# Mutating a minibinder against a spore coat protein U/FanG domain

The target is a spore coat protein U/FanG domain-containing protein from Pseudomonadota.

Target sequence: MRLSTAALAAILAAAPAAAAEIDNVRSLDLEVRGRIAEHCAMGSAGDMDFGDITRPGLAVTAQLQLDCNVPFTMSIKALNGGLAHAQMPMGQGPYAGTLPYNIGVRMPIRRPQAATLSKEFESRQLLSGPAFSTNEGIATEGMTLAINLGTASGEAGLLAGNYSETITITITPN

Starting minibinder, our first template: MKNVKVKEKEKEKEFEKNGKKYTLKIKEREIIDLDTGEIIKEEIKELYDEDGRLLKLEFEFYRLMRPQ

Backbone model:
């Protein structure tokens, strides 16, 4: 009764991947007896445009694809800890060279009941790569990043030029 | 109408460390706004062990912006 169905599983793997109109997707839950394959994937919604960063109070929200059916730990690390000027991130004279921001993470989870995991960080806190666990939860319905630009600390505002930041999100299955 | 250049790459590498084999899958996407020079880069790295189990996933998001 058991693992003799390995031949059946092989047939399913061969057939549905090749065909556009195979109707055995309907019976997938029954054919994978007591077992669902682990998967964890993240993609981008790609719509985080800050516009003119000299305007205070800009807020950007991005939806990221996330489909991870195992518990995991997530860490978020920023390269600069702010939007940093390409040449003079420390600033020049009375002009600031780095614009701080806050980032919020909202992630629907199931454990097995639905809940929302929320975390907020100041951009400087991201330099250390803070980490948090879903504990026993899984996340199959994406996540939201909300970024709010702060204000420059310099008396004269931001130094002219190009500003950049790199954010790395790491998922480690538990 | 947006005037952008889009670049996408996929790479896969196999390597060995301490006698164990690993597979690294890398997907990259870069978008350059040709009018403003703004850049968006996204990179997904997936690390698998020799049994095909995911050990680590990294999503890197880079953005270059211009004030004014």
């Amino acid at each position: 009764m058991r693992l003799s169905t390995a031949a059946l599983a092989a047939i399913l793997a061969a057939a549905p991947a090749a065909a556009a109109e195979i109707d055995n997707v309907r019976s997938l839950d029954l054919e994978v007896r007591g077992r669902i394959a682990e998967h964890c994937a993240m993609g981008s919604a790609g719509d985080m445009d800050f516009g003119d960063i000299t305007r205070p109070g800009l807020a950007v929200t991005a939806q990221l694809q996330l489909d991870c059916n195992v518990p995991f730990t997530m860490s978020i690390k920023a390269l600069n800890g702010g939007l940093a000027h390409a040449q003079m991130p420390m600033g020049q004279g009375p002009y600031a060279g780095t614009l701080p921001y806050n980032i919020g993470v909202r992630m629907p989870i199931r454990r097995p009941q639905a809940a929302t995991l929320s975390k907020e960080f100041e951009s400087r806190q991201l330099l250390s790569g803070p980490a948090f666990s879903t504990n026993e939860g899984i996340a199959t319905e994406g996540m939201t990043l909300a970024i709010n630009l702060g204000t420059a600390s310099g008396e004269a505002g931001l130094l002219a030029g190009n500003y950049s930041e790199t954010i790395t999100i790491t998922i480690t299955p538990n | 109408m947006k005037n952008v250049k889009v670049k996408e790459k996929e790479k896969e590498k196999e390597f060995e460390k301490n006698g164990k084999k690993y597979t690294l899958k890398i997907k990259e996407r870069e978008i350059i706004d040709l009018d403003t020079g703004e850049i968006i880069k996204e990179e997904i790295k997936e690390l698998y062990d020799e049994d095909g189990r995911l050990l680590k996933l990294e999503f890197e998001f880079y953005r270059l912006m211009r004030p004014q």

All structures here are computed, and each effect on binding comes from a calculation rather than an experiment.

## E58L and F59Y

Both mutations lie in the binder's fourth strand. E58 rests against target T170. F59 contacts target M42, L64 and I169, and forms a backbone hydrogen bond with I169.

Predicted affinity for the target worsens sharply, and the template stays. The mutant has no reliable pose, so we cannot read its contacts. Tyrosine may bring a polar hydroxyl into a greasy site, but E58L could also be responsible.

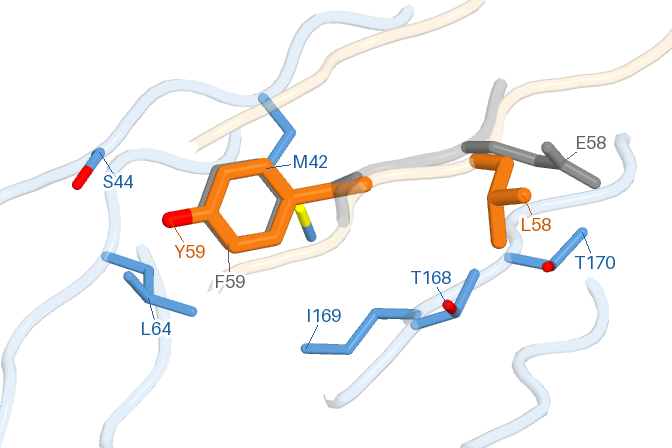
E58L and F59Y overlaid on the template's pose, with old side chains gray, new ones orange, and target residues including M42, L64, I169 and T170 blue. In every panel, a dashed line is a polar contact in that particular model; the text counts only contacts that most of the models share.

## R53K and L57M

Binder R53, in a loop, forms a salt bridge with target E38. On the fourth strand, L57 lies against target A41, M42 and I171, with a backbone hydrogen bond to I171.

Against the template, the computed outcome is flat for binding, and neither mutation is kept. M57 reproduces leucine's contacts, as a flexible hydrophobic residue plausibly can. K53 only grazes target E38, and binder L54 loses target P173. The salt bridge therefore seems dispensable here.

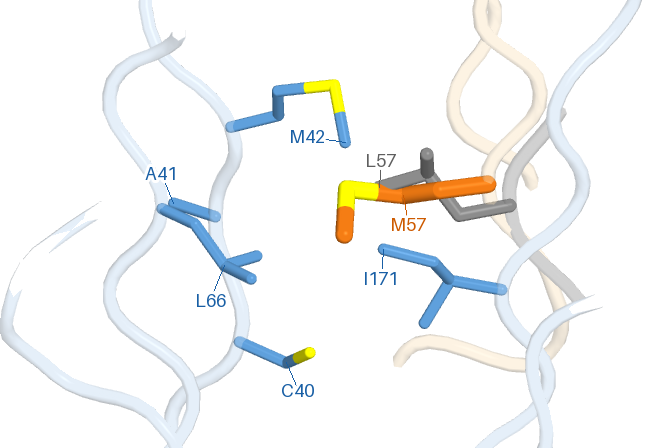
L57M beside target C40, A41, M42 and I171.

## E60T and F61L

Further along the fourth strand, E60 touches target T166. F61 contacts target M48 and pairs its backbone with target I167.

The prediction is a probable improvement, and this mutant becomes the template. T60 hydrogen-bonds to target T168 and L61 keeps phenylalanine's contacts, although binder L64 loses target S164. Threonine favors strands and offers a short polar side chain to a threonine-rich surface. That may help, but we cannot separate its effect from leucine's.

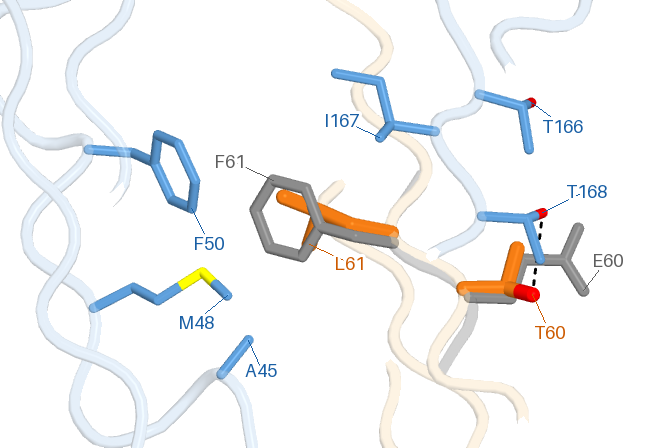
E60T and F61L with target M48, T166, I167 and T168.

## L57M and Y62R

Binder L57 sits against target A41, M42 and I171, while Y62, on the same strand, leans on target S164.

Should this pair be adopted, the target is expected to be held far more weakly, so we keep the template. No dependable pose emerges. Because L57M was tolerated alongside R53K, suspicion falls on replacing a flat aromatic ring with a flexible, charged arginine. Y62R is not tested alone, however.

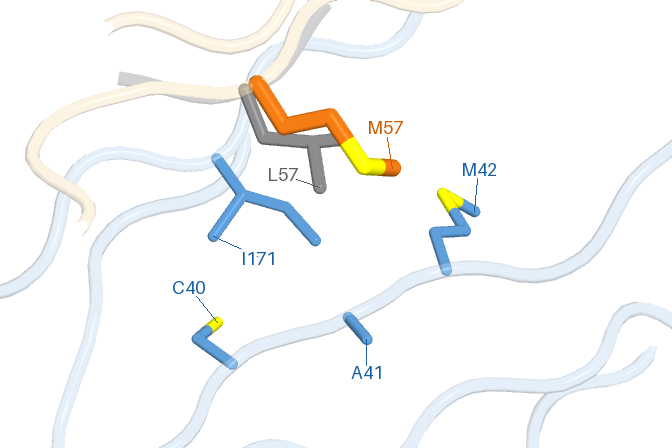
L57M overlaid on the template's pose, near target A41, M42 and I171.

## R66N and P67I

At the end of the binder's fourth strand, R66 touches target G161, and P67 contacts target L158 and Y163.

This mutant's modelled grip is tighter than before, and both mutations carry forward. N66 hydrogen-bonds to target N162. I67 retains proline's contacts and adds a backbone hydrogen bond with target G161. Proline has no amide hydrogen to donate, so replacing it plausibly extends the pairing between binder and target strands. Either mutation may contribute to the gain.

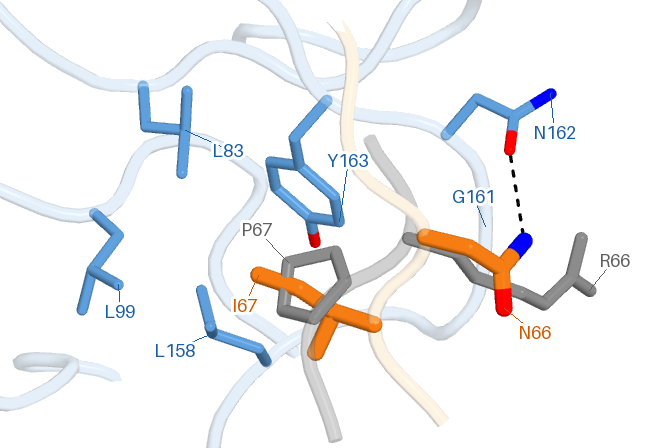
R66N and P67I with target L158, G161, N162 and Y163.

## L54D and K56I

The binder's loop residue L54 lies against target C40 and P173. Nearby, on the fourth strand, K56 touches target T170.

Predicted affinity falls steeply, leaving the template unchanged. The calculation cannot place this mutant with confidence. Aspartate would put a charge against a nonpolar patch, which is a likely cost, though K56I may share the blame.

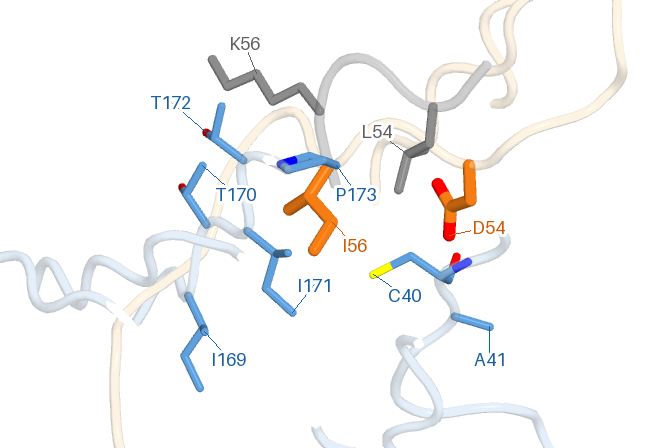
L54D and K56I overlaid on the template's pose, near target C40, T170 and P173.

## I40V and F59K

I40, on the binder's third strand, only brushes target F50. F59 sits among target M42, L64 and I169.

The computed outcome is negative for binding, and we discard the pair. V40 reaches target I53. K59 keeps the backbone bond and touches target M42 and L64, but no longer packs against I169. Both substitutions at position 59 add polarity and both accompany losses, suggesting a preference for a nonpolar side chain, although neither is isolated.

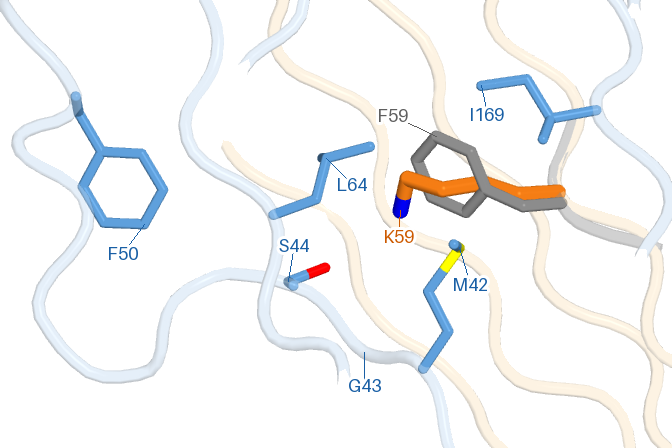
F59K beside target M42, L64 and I169.

## E42I and L54F

In the present template, E42 on the third strand has no consistent target contact. Binder L54 touches target C40 and P173.

The calculation indicates a probable improvement, making this the new template. I42 settles against target M48 and F50. F54 keeps leucine's partners, adds target V70 and I171, and forms a backbone hydrogen bond to target E38.

Elsewhere, binder R29 gains target A45, binder I44 trades target G43 for M42 and M48, and binder T60 loses its bond to target T168. Both mutations cover more hydrophobic surface, a likely source of the gain, and we cannot divide the credit.

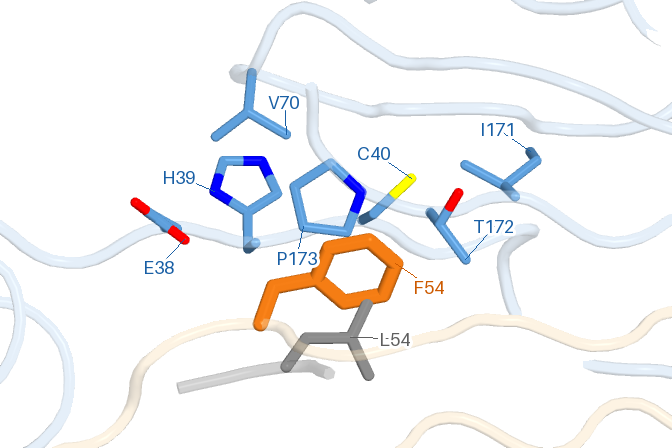
L54F among target E38, C40, V70, I171 and P173.

## I44E and R63W

Binder I44, on the third strand, contacts target M42 and M48. On the fourth, R63 touches target L58, hydrogen-bonds to the backbone of target G57, and pairs its own backbone with target E165.

With these mutations, the target is expected to be held more weakly, so the template stands. E44 keeps target M42 and bonds to its backbone, but loses M48. W63 preserves the strand pairing while exchanging arginine's other partners for target I53, L83 and I147. Binder T60 and N66 gain hydrogen bonds, whereas binder I40 and I42 lose packing. A charge beside the methionines, or the loss of arginine's hydrogen bond, may outweigh the additions.

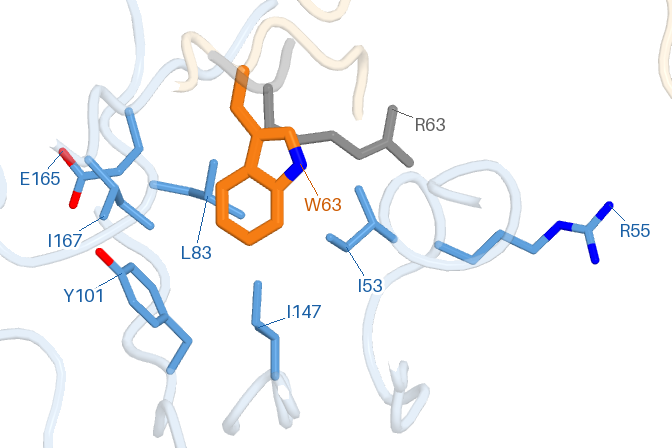
R63W with target I53, L83, I147 and E165.

## R29F and I67F

R29, on the binder's second strand, touches target A45 and G46 and hydrogen-bonds to the backbone of target M48. Binder I67 contacts target L158 and Y163.

The predicted grip is no tighter or looser than before, and we retain the template. F29 lies against target A45 and F50 without arginine's hydrogen bond. F67 keeps isoleucine's contacts and adds target L83, L99 and L149. Binder I31 gains target F50, but binder Y48 and F54 lose hydrogen bonds. Added packing and lost polar contacts may cancel.

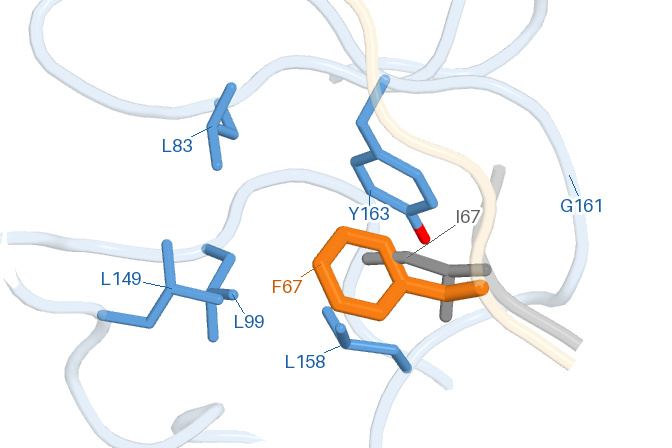
I67F among target L83, L99, L149, L158 and Y163.

## V4L and M65W

V4, on the binder's first strand, scarcely reaches target I53. M65, on the fourth, contacts target G57, L83 and L149 and pairs its backbone with target Y163.

Predicted affinity is maintained, and the template does not change. L4 has no lasting contact. W65 keeps the backbone pairing and exchanges target L149 for P56 and L99. Binder R63 gains bonds to the target backbone, while binder R29 loses target A45. The site seems to accommodate a larger hydrophobic residue without rewarding it.

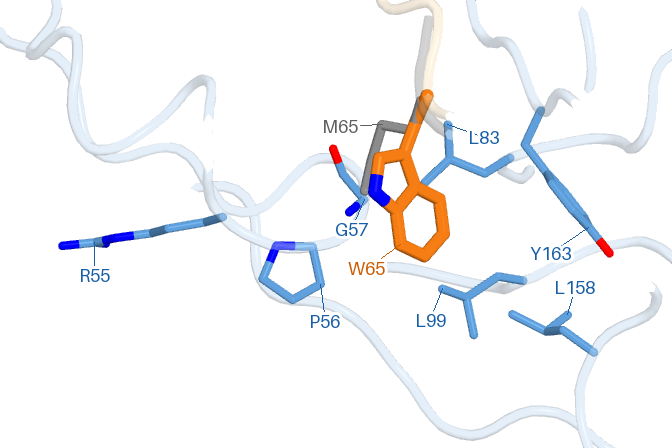
M65W with target P56, G57, L83, L99 and Y163.

## E46K and Q68A

E46, on the binder's third strand, touches target A41. The binder's terminal Q68 just skims target A160.

The computed outcome is strongly negative for binding, and the pair is dropped. Both new residues keep the old contacts, and binder I31 and L64 gain some packing. However, binder I44 loses target M42, and binder Y48 loses target H39 and its bond to the backbone of C40. Charge reversal may disturb the third strand, but the contacts do not readily explain so large a loss.

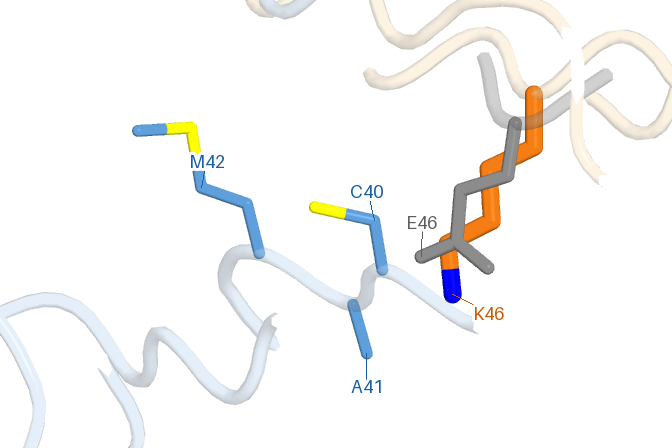
E46K beside target C40, A41 and M42.

## L57Y and N66H

Binder L57 now contacts target C40, A41, M42 and I171. Binder N66 only lightly touches target G161 and N162.

The prediction is a probable impairment, so the template stays. H66 hydrogen-bonds to target N162. Y57 keeps target M42 and I171 but loses C40 and A41. Binder T60, L61 and R63 gain contacts, while binder E46, Y48 and F54 lose interactions along target E38 to A41. A rigid ring may fit position 57 less well than leucine or methionine, though N66H could contribute.

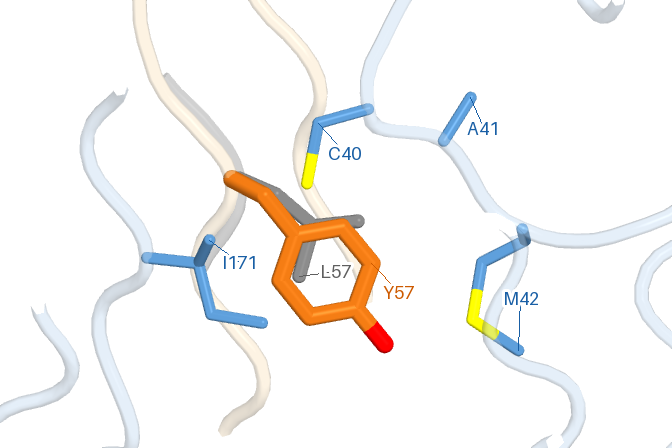
L57Y near target C40, A41, M42 and I171.

## V4K and T60K

Binder V4 is marginally in contact with target I53, as binder T60 now is with target T166, I167 and T168.

If these lysines are adopted, the target is expected to be held equally tightly, and we keep the template. K4 finds no stable partner, K60 rests on target T166, and binder E58 loses target T170. Both side chains probably remain exposed enough to tolerate a charge.

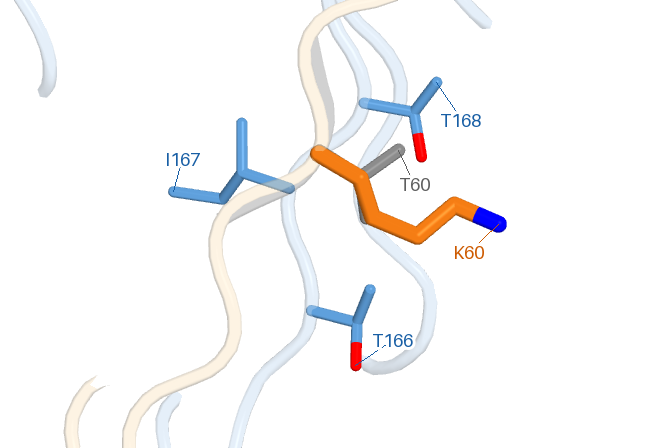
T60K beside target T166, I167 and T168.

## R53M and F54M

In the binder's loop, R53 touches target E38. F54 contacts target C40, V70, I171 and P173, and makes a backbone hydrogen bond to E38.

The modelled grip is far looser than before, and the mutations are not kept. The binder shifts, placing M53 on target C40 and M54 on target M42 and G43. Contacts on the binder's second strand rearrange, and binder I44 and E46 lose target M42 and A41. Methionine is nonpolar too, so shape may matter at position 54, although R53M could also drive the shift.

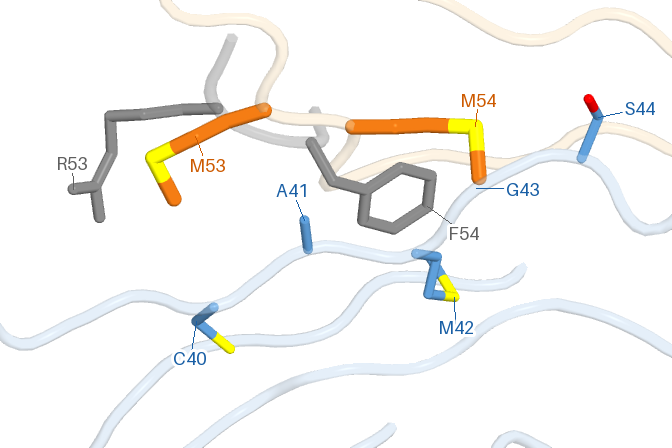
R53M and F54M near target C40, M42 and G43, with the template overlaid on the mutant's pose.

## What this target wants from a binder

The best design carries E42I, L54F, E60T, F61L, R66N and P67I. It is predicted to bind far better than the start, with a confidently modelled interface.

Final sequence: MKNVKVKEKEKEKEFEKNGKKYTLKIKEREIIDLDTGEIIKIEIKELYDEDGRFLKLEFTLYRLMNIQ

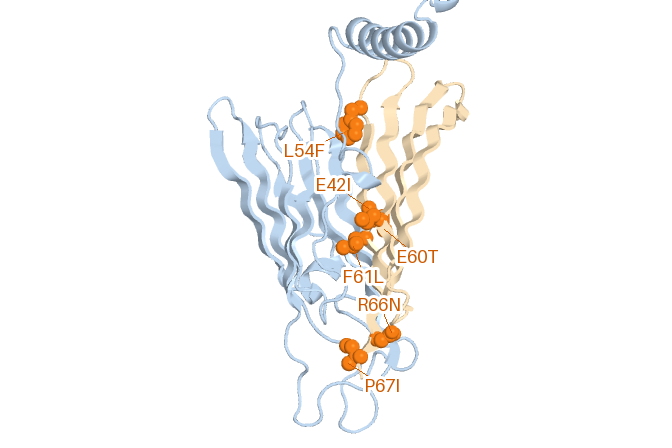
The whole final complex, with the target pale blue, the binder pale orange, and side chains that differ from the start as orange spheres.

The predictions favor a long binder strand paired with the target's backbone: binder positions 57, 59, 61, 63, 65 and 67 meet target I171, I169, I167, E165, Y163 and G161, respectively. Along it, they favor leucine or methionine at 57, phenylalanine at 59, a sizeable hydrophobic residue at 65, and isoleucine or phenylalanine rather than proline at 67. Tyrosine at 62 and arginine at 63 appear worth keeping.

Beside this strand, the models favor phenylalanine at binder position 54, against target C40, V70, I171 and P173. They also favor isoleucines at binder positions 42 and 44, covering target M42, M48 and F50. Binder positions 4 and 60 seem tolerant.

The predictions argue against charges at binder positions 44, 54 and 59, tyrosine at 57 or 59, arginine at 62, lysine at 46, and methionines at 53 and 54 together. Because every mutant changes two residues, each single-position preference remains an inference.